Interviewer: The target is a pentapeptide repeat protein from Cyanobacteriota.

Target sequence: MKTRLAISELFDRYSMGQRDFRDIDLHDVILSWSNLSDIDLSGANLSISIVEGICLSDAKLCQVNMSHSDITVADLCCADLSQANLYKADLRGADLTGANLTHADLRGADLTGANLKNTKFLKTNLTGARFRKSELSDAIFCS

Starting minibinder: MGLSFEDMVMLSREEAKKRGFPRDLVRLVIAFVWVYDRLGGPEDVDIDELISLVMKQVSKLPGFPPDIDSPRNRRLLRDLMRDFFKKYR

This is the structural model for those sequences.
Amino acid sequence: MKTRLAISELFDRYSMGQRDFRDIDLHDVILSWSNLSDIDLSGANLSISIVEGICLSDAKLCQVNMSHSDITVADLCCADLSQANLYKADLRGADLTGANLTHADLRGADLTGANLKNTKFLKTNLTGARFRKSELSDAIFCS
Amino acid sequence: MGLSFEDMVMLSREEAKKRGFPRDLVRLVIAFVWVYDRLGGPEDVDIDELISLVMKQVSKLPGFPPDIDSPRNRRLLRDLMRDFFKKYR
């Protein structure tokens, strides 16, 4: 069972320098345009959340659940999304430059307009995901 | 306008990065495009008026620095978006 954390408490603790928020429950929240760079939300539940324009650059998001979330135009540069659940997530226009999506579940996700330069898709489930072919030109699918 | 929301985001982000904008200013450019799209993408946008609206919105958000609304940042955003709309409209 994951501990539910109020978003005001999240911001208070983050502003005081706390970065370890592993395994917390943030499902069905609104965090749009927040800056949570370098946060560790590994194993956290962010399913069905609205996080448009959120900055999660350099964040640890290993095994995070962001299924069915609105992640449009988010900054996910260099984030570790390995094993993340992104099932049917809306990632349109997100910046995934250098992000690690190894073993992530992206079934049905919308990656249209996302920046995928140096994004790692090793063993990533992309069944039914939407993206343009040109968006994949600099992505990494092996090694 | 012939560009989708996603294309406007991608192209404006690229331009902001090329101009050396710091991360928060890049995010401000994206917020501008996001607001522009939610207003229906008006053909005759008043860029300064939209900048003022965007600054009012982002000043209320904890994810932007308190000095994000500055004359320098307004000028940089105006110059980028004026050039962007000239090129793609």
């Amino acid at each position: 069972m994951k501990t539910r954390l109020a978003i005001s408490e999240l911001f208070d603790r983050y502003s005081m320098g706390q970065r370890d928020f592993r395994d917390i429950d943030l499902h069905d929240v609104i965090l749009s345009w927040s800056n949570l760079s370098d946060i560790d939300l590994s194993g956290a539940n962010l399913s069905i959340s609205i996080v448009e324009g959120i900055c999660l650059s350099d964040a640890k998001l290993c095994q995070v659940n962001m299924s069915h979330s609105d992640i449009t135009v988010a900054d996910l540069c260099c984030a570790d999304l390995s094993q993340a659940n992104l099932y049917k997530a809306d990632l349109r226009g997100a910046d995934l430059t250098g992000a690690n999506l190894t073993h992530a579940d992206l079934r049905g996700a919308d990656l249209t307009g996302a920046n995928l330069k140096n994004t790692k898709f090793l063993k990533t489930n992309l069944t039914g995901a939407r993206f343009r072919k040109s968006e994949l030109s600099d992505a990494i699918f092996c090694s | 306008m012939g560009l989708s929301f996603e294309d406007m985001v991608m192209l404006s982000r690229e331009e902001a990065k090329k101009r050396g904008f710091p991360r928060d200013l890049v995010r401000l450019v994206i917020a501008f495009v996001w607001v522009y799209d939610r207003l229906g993408g008006p053909e005759d946008v008043d860029i300064d008026e939209l900048i003022s609206l965007v600054m009012k919105q982002v000043s209320k958000l904890p994810g932007f620095p308190p000095d994000i609304d500055s004359p320098r940042n307004r000028r940089l955003l105006r110059d980028l978006m004026r050039d962007f709309f000239k090129k793609y409209r």

The structures and binding effects discussed here are computed predictions, not measurements.

What happens with the binder mutations Glu6Arg and Gly63Ala?

Designer: Glu6 lies against target Arg92 and Thr112, forming a salt bridge with the arginine, while loop residue Gly63 grazes target Ser32's neighbours Trp33, Ser34 and Asn35. The predicted effect is strongly negative, and no reliable bound arrangement emerges. Arg6 probably repels Arg92, though Ala63 may contribute.

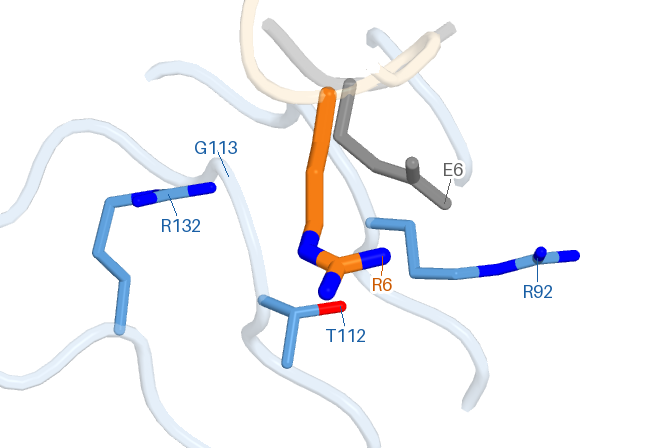
Glu6Arg beside target Arg92, Thr112 and Arg132, with the old side chain gray, the new one orange and target residues blue. These views use one predicted model apiece and draw its polar contacts as dashes; the description keeps to bonds found in a majority of the models.

Interviewer: And Arg13Pro?

Designer: Arg13, in the binder's first helix, hydrogen-bonds to the backbone of target Gly93 and packs against Asp95 in a salt bridge. The mutation is predicted to impair binding severely, leaving the binder's placement uncertain. Proline can supply neither polar interaction and may also distort the helix.

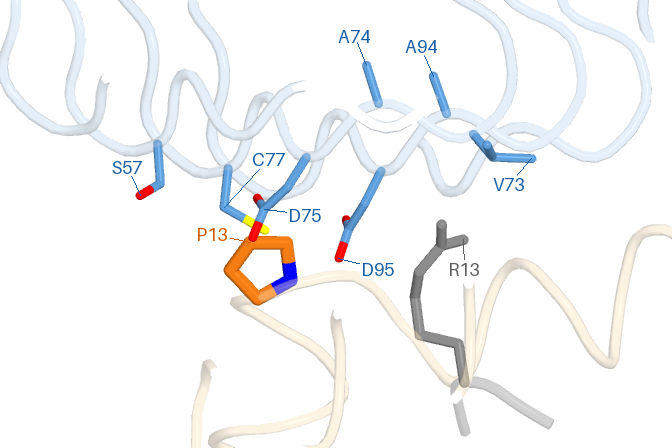
Arg13Pro overlaid on the earlier pose, near target Val73, Asp75 and Asp95.

Interviewer: What about Asp7Leu with Arg38Lys?

Designer: Asp7 forms a salt bridge with target Arg132, and Arg38 brushes target Glu52. The pair is predicted to diminish binding. Leu7 hardly reaches Arg132, and Lys38 has no lasting contact. Losing the charge pair is a plausible cause.

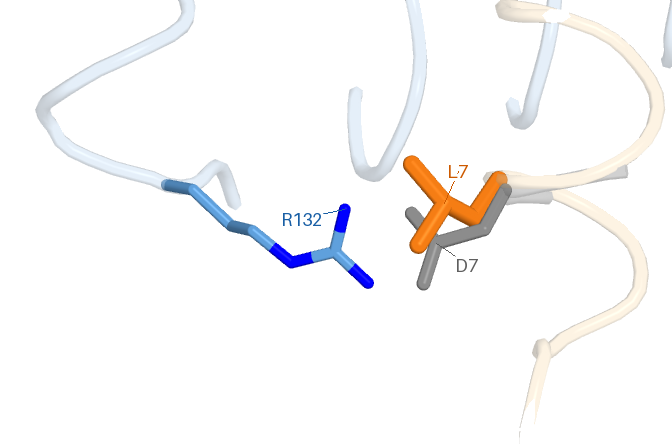
Asp7Leu beside target Arg132.

Interviewer: How do Val9Arg and Leu61Gln fare?

Designer: Val9 rests on target Val73 and Gly93, and Leu61 on target Trp33. Here the predicted effect is very negative, with no dependable model of the complex. A long, charged arginine probably suits valine's small nonpolar spot poorly, but Gln61 could share the blame.

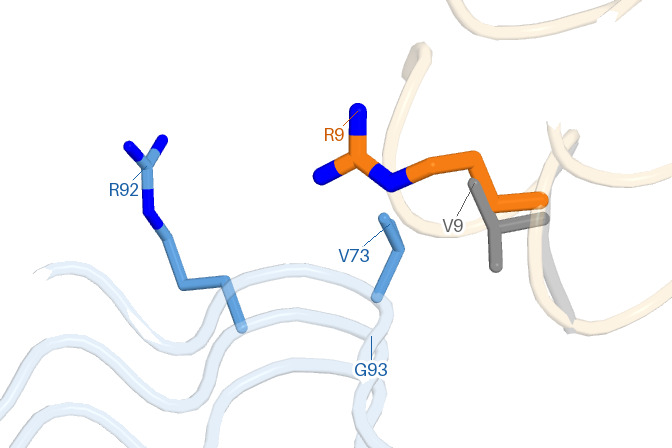
Val9Arg overlaid on the earlier pose, near target Val73, Arg92 and Gly93.

Interviewer: Suppose we combine Arg13Glu, Lys17Pro and Arg23Lys?

Designer: Arg13 and Lys17 both pair with target Asp95, while Arg23, in the second helix, pairs with target Asp75. This round is predicted to impair binding greatly, and the binder finds no convincing position. Asp95 would lose both positive partners and face a negative one, which may overshadow the milder change at 23.

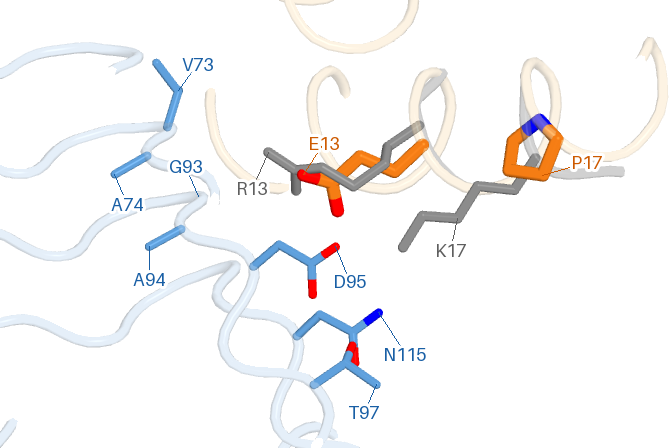
Arg13Glu and Lys17Pro overlaid on the earlier pose, near target Gly93, Asp95 and Thr97.

Interviewer: What do Gln57Phe and Pro62Arg do?

Designer: Gln57, in the third helix, makes no consistent target contact, and loop residue Pro62 leans on target Phe11. Together the mutations are predicted to improve binding, giving a new best design so far. Phe57 now packs against target Trp33, and Arg62 retains the Phe11 contact. Extra aromatic packing is an appealing explanation, although neither mutation is tested alone.

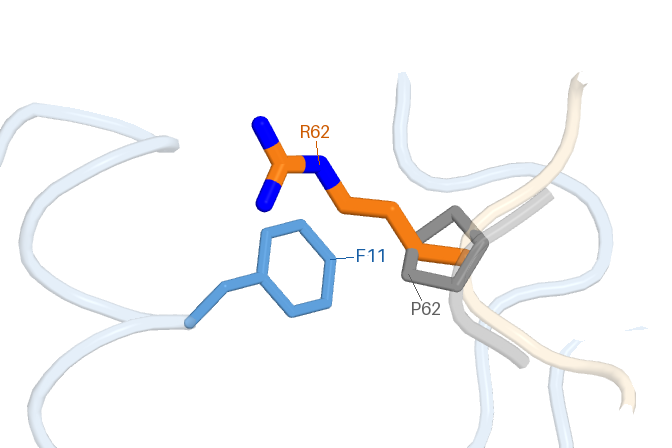
Pro62Arg beside target Phe11.

Interviewer: Building on that, what about Arg27Glu?

Designer: Arg27, in the second helix, hydrogen-bonds to the backbones of target Trp33, Ser34 and Gly53 and lies against Cys55. The mutation is predicted to diminish binding sharply, and no trustworthy pose remains. Arginine can donate hydrogen bonds to several backbone carbonyls at once, which the shorter, negative glutamate cannot do.

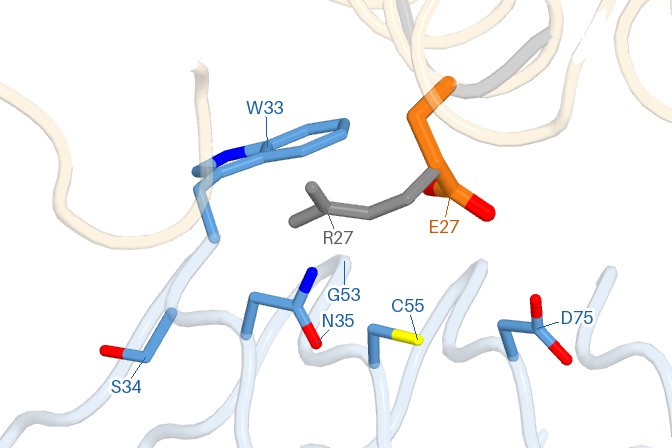
Arg27Glu overlaid on the earlier pose, near target Trp33, Ser34, Gly53 and Cys55.

Interviewer: And Trp34Phe, Leu61His and Pro71Glu together?

Designer: The binder's Trp34 and Leu61 both touch target Trp33, whereas Pro71, in the fourth helix, has no regular contact. The predicted effect is positive, so all three join the best design so far. Phe34 packs against target Trp33 and Glu52, His61 stays on Trp33, and Glu71 remains off the interface. Binder Gly63 also gains a backbone-to-backbone hydrogen bond with Trp33. The new rings may let the loop settle better, but the credit cannot be divided.

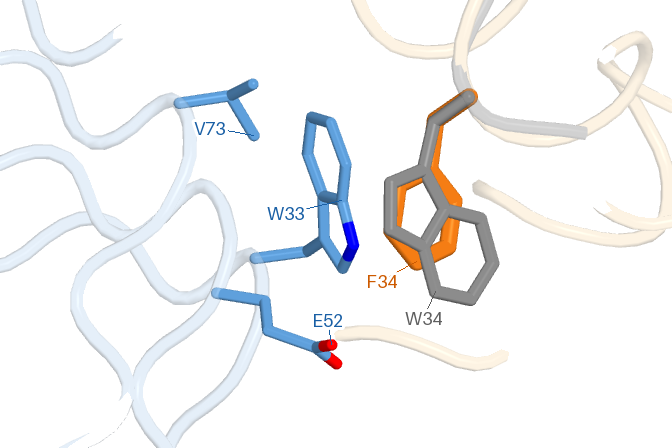
Trp34Phe with target Trp33, Glu52 and Val73.

Interviewer: What comes of Lys17Gln with Arg27Ile?

Designer: Lys17 bridges to target Asp95, and Arg27 grips the target backbone at Trp33, Ser34 and Gly53. Replacing both is predicted to impair binding badly, with no clear docking position. Glutamine lacks the charge, and isoleucine's side chain cannot hydrogen-bond, so two anchors presumably go at once.

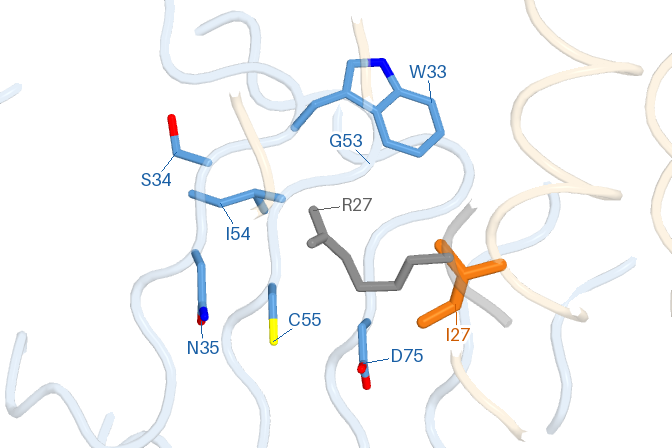
Arg27Ile near target Trp33, Ser34, Gly53 and Cys55.

Interviewer: How about Glu6Asp, Lys17Glu and Phe64Tyr?

Designer: Glu6 pairs with target Arg92 and touches Thr112 and Gly113. Lys17 pairs with target Asp95, and Phe64 sits on target Trp33. The predicted effect is negative and large. Asp6 only skims its neighbours, Glu17 puts a like charge near Asp95, and Tyr64 keeps the Trp33 contact. Shortened reach and repulsion seem the likeliest causes.

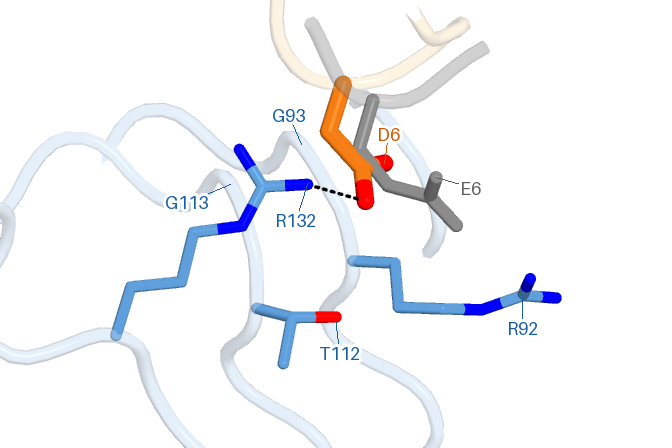
Glu6Asp near target Arg92, Thr112, Gly113 and Arg132.

Interviewer: What if Arg13Glu comes with Phe57Ile?

Designer: Arg13 holds target Gly93 and Asp95, and Phe57 lies on target Trp33. These mutations are predicted to diminish binding greatly, and the complex cannot be modelled with confidence. Glu13 would probably repel Asp95, while Ile57 gives up an aromatic face.

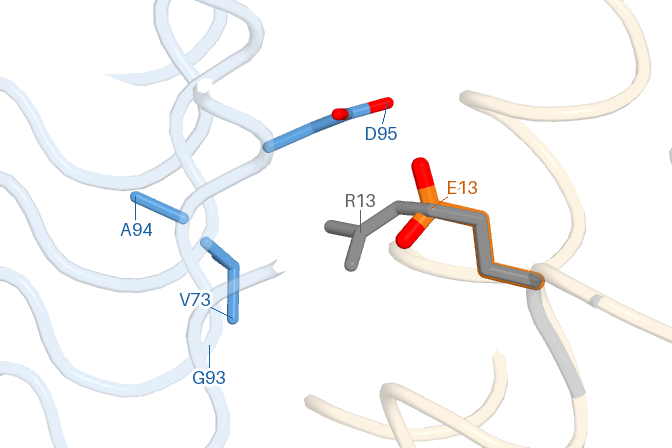
Arg13Glu overlaid on the earlier pose, near target Val73, Gly93 and Asp95.

Interviewer: And Arg13Lys, Ile30Leu and His61Leu?

Designer: Arg13 has those same partners, Ile30 touches target Trp33 and Val73, and His61 touches Trp33. The combination is predicted to impair binding heavily. Both leucines keep their predecessors' contacts, and Lys13 still pairs with Asp95. However, the hydrogen bond to target Gly93 disappears, as does the one between binder Gly63 and target Trp33. This suggests that preserving charge and packing is not enough.

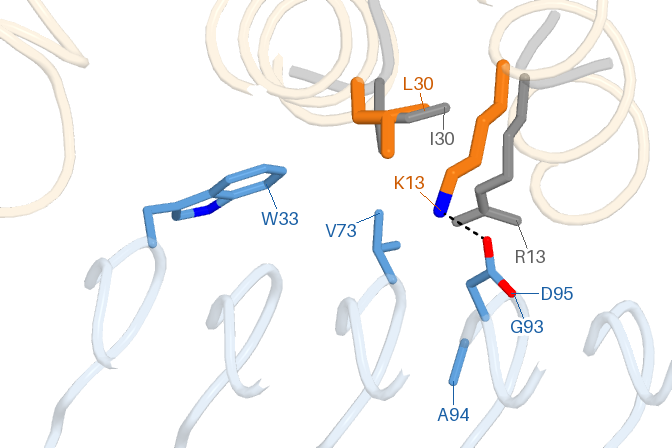
Arg13Lys and Ile30Leu with target Trp33, Val73, Gly93 and Asp95.

Interviewer: Where do Glu6Asp, Val9Ser and His61Tyr lead?

Designer: Beforehand, Glu6 bridges to target Arg92, Val9 covers target Val73 and Gly93, and His61 meets target Trp33. A strongly negative effect is predicted. Asp6 touches Arg92 without the salt bridge, and Ser9 scarcely meets its partners. Tyr61 adds contact with target Ser32, and Arg13 gains a hydrogen bond to target Val73's backbone, but these apparently cannot offset the losses along the first helix.

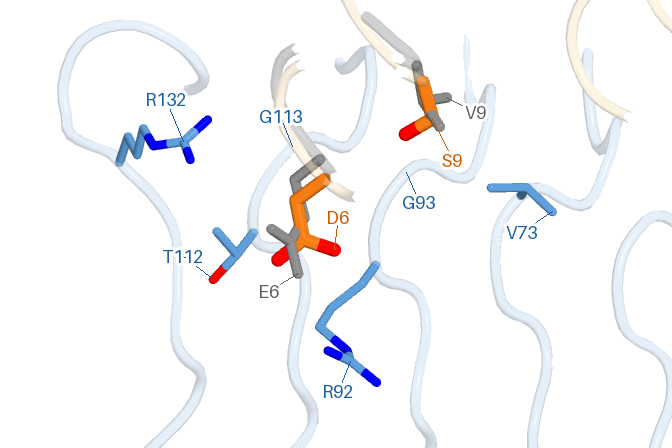
Glu6Asp and Val9Ser near target Val73, Arg92 and Gly93.

Interviewer: What about Ile30Tyr with Phe57Leu?

Designer: Ile30 contacts target Trp33 and Val73, and Phe57 contacts Trp33. The pair is predicted to diminish binding substantially. Tyr30 keeps both contacts, but Leu57 only grazes Trp33. Binder Arg13 stops packing on target Asp95 and gains a hydrogen bond to Gly113's backbone. The bulky tyrosine may shift the fit, while leucine seems to cover the tryptophan less well.

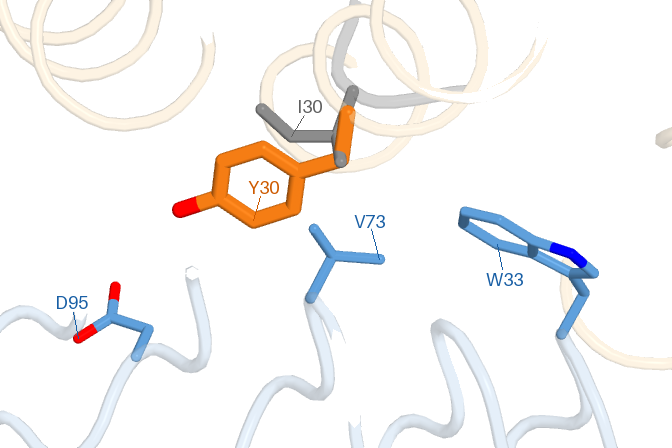
Ile30Tyr with target Trp33, Val73 and Asp95.

Interviewer: How do Asp7Pro, Lys17His and Arg38Tyr turn out?

Designer: Asp7 and Lys17 form salt bridges with target Arg132 and Asp95 respectively, and Arg38 lightly touches target Glu52. The predicted effect is negative. Pro7 rests against Arg132, His17 hardly reaches Asp95, and Tyr38 makes no stable contact. The two missing salt bridges probably explain the decline.

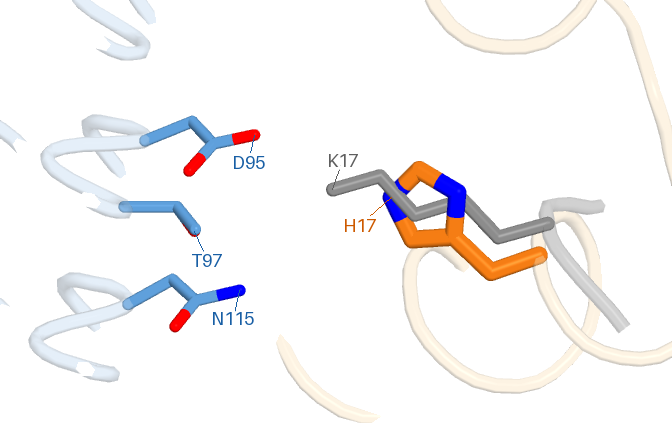
Lys17His near target Asp95, Thr97 and Asn115.

Interviewer: And Leu53Asp?

Designer: Leu53 sits in the binder's third helix without any persistent target contact. The mutation is predicted to boost binding, and it is kept. Asp53 has no such contact either, so the contacts do not explain the gain.

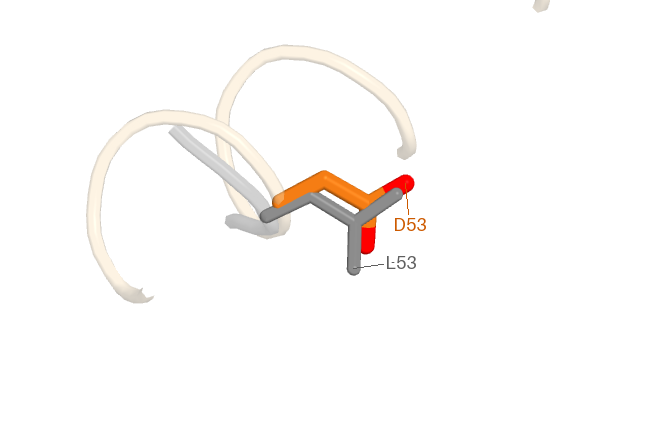
Leu53Asp, with no target residue close enough to be drawn.

Interviewer: Which design is best overall?

Designer: The one carrying Trp34Phe, Leu53Asp, Gln57Phe, Leu61His, Pro62Arg and Pro71Glu. It is predicted to improve binding greatly over the start, and its interface is modelled with confidence.

Final sequence: MGLSFEDMVMLSREEAKKRGFPRDLVRLVIAFVFVYDRLGGPEDVDIDELISDVMKFVSKHRGFPPDIDSERNRRLLRDLMRDFFKKYR

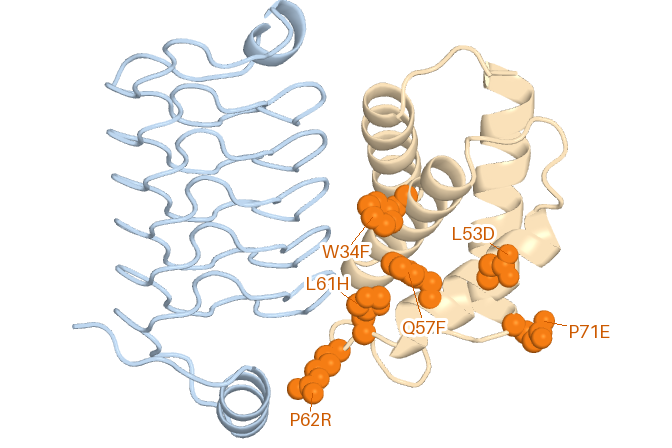
The whole final complex, with the target pale blue, the binder pale orange and side chains that differ from the start as orange spheres.

Interviewer: So what does this target want from a binder?

Designer: The predictions favor arginines at binder positions 13 and 27, where they hydrogen-bond to the target's loop backbone. Replacing either one alone is predicted to be very costly.

They also favor complementary charges with enough reach. Binder Glu6 and Asp7 meet target Arg92 and Arg132, Arg13 and Lys17 meet Asp95, Arg23 meets Asp75, and in the final model Arg38 meets Glu52.

Target Trp33 appears to want close packing, supplied by binder Ala31, Phe34, Phe57, His61 and Phe64, plus a backbone hydrogen bond from Gly63. Nonpolar Phe5, Val9 and Ile30 cover target Val73, and Arg62 lies against target Phe11.

The predictions argue against reversing interface charges, shortening Glu6, putting proline in the first helix, making position 9 polar, or trading Phe57 for an aliphatic residue. Most of those warnings come from combined mutations, so they are less certain than the case for the two arginines.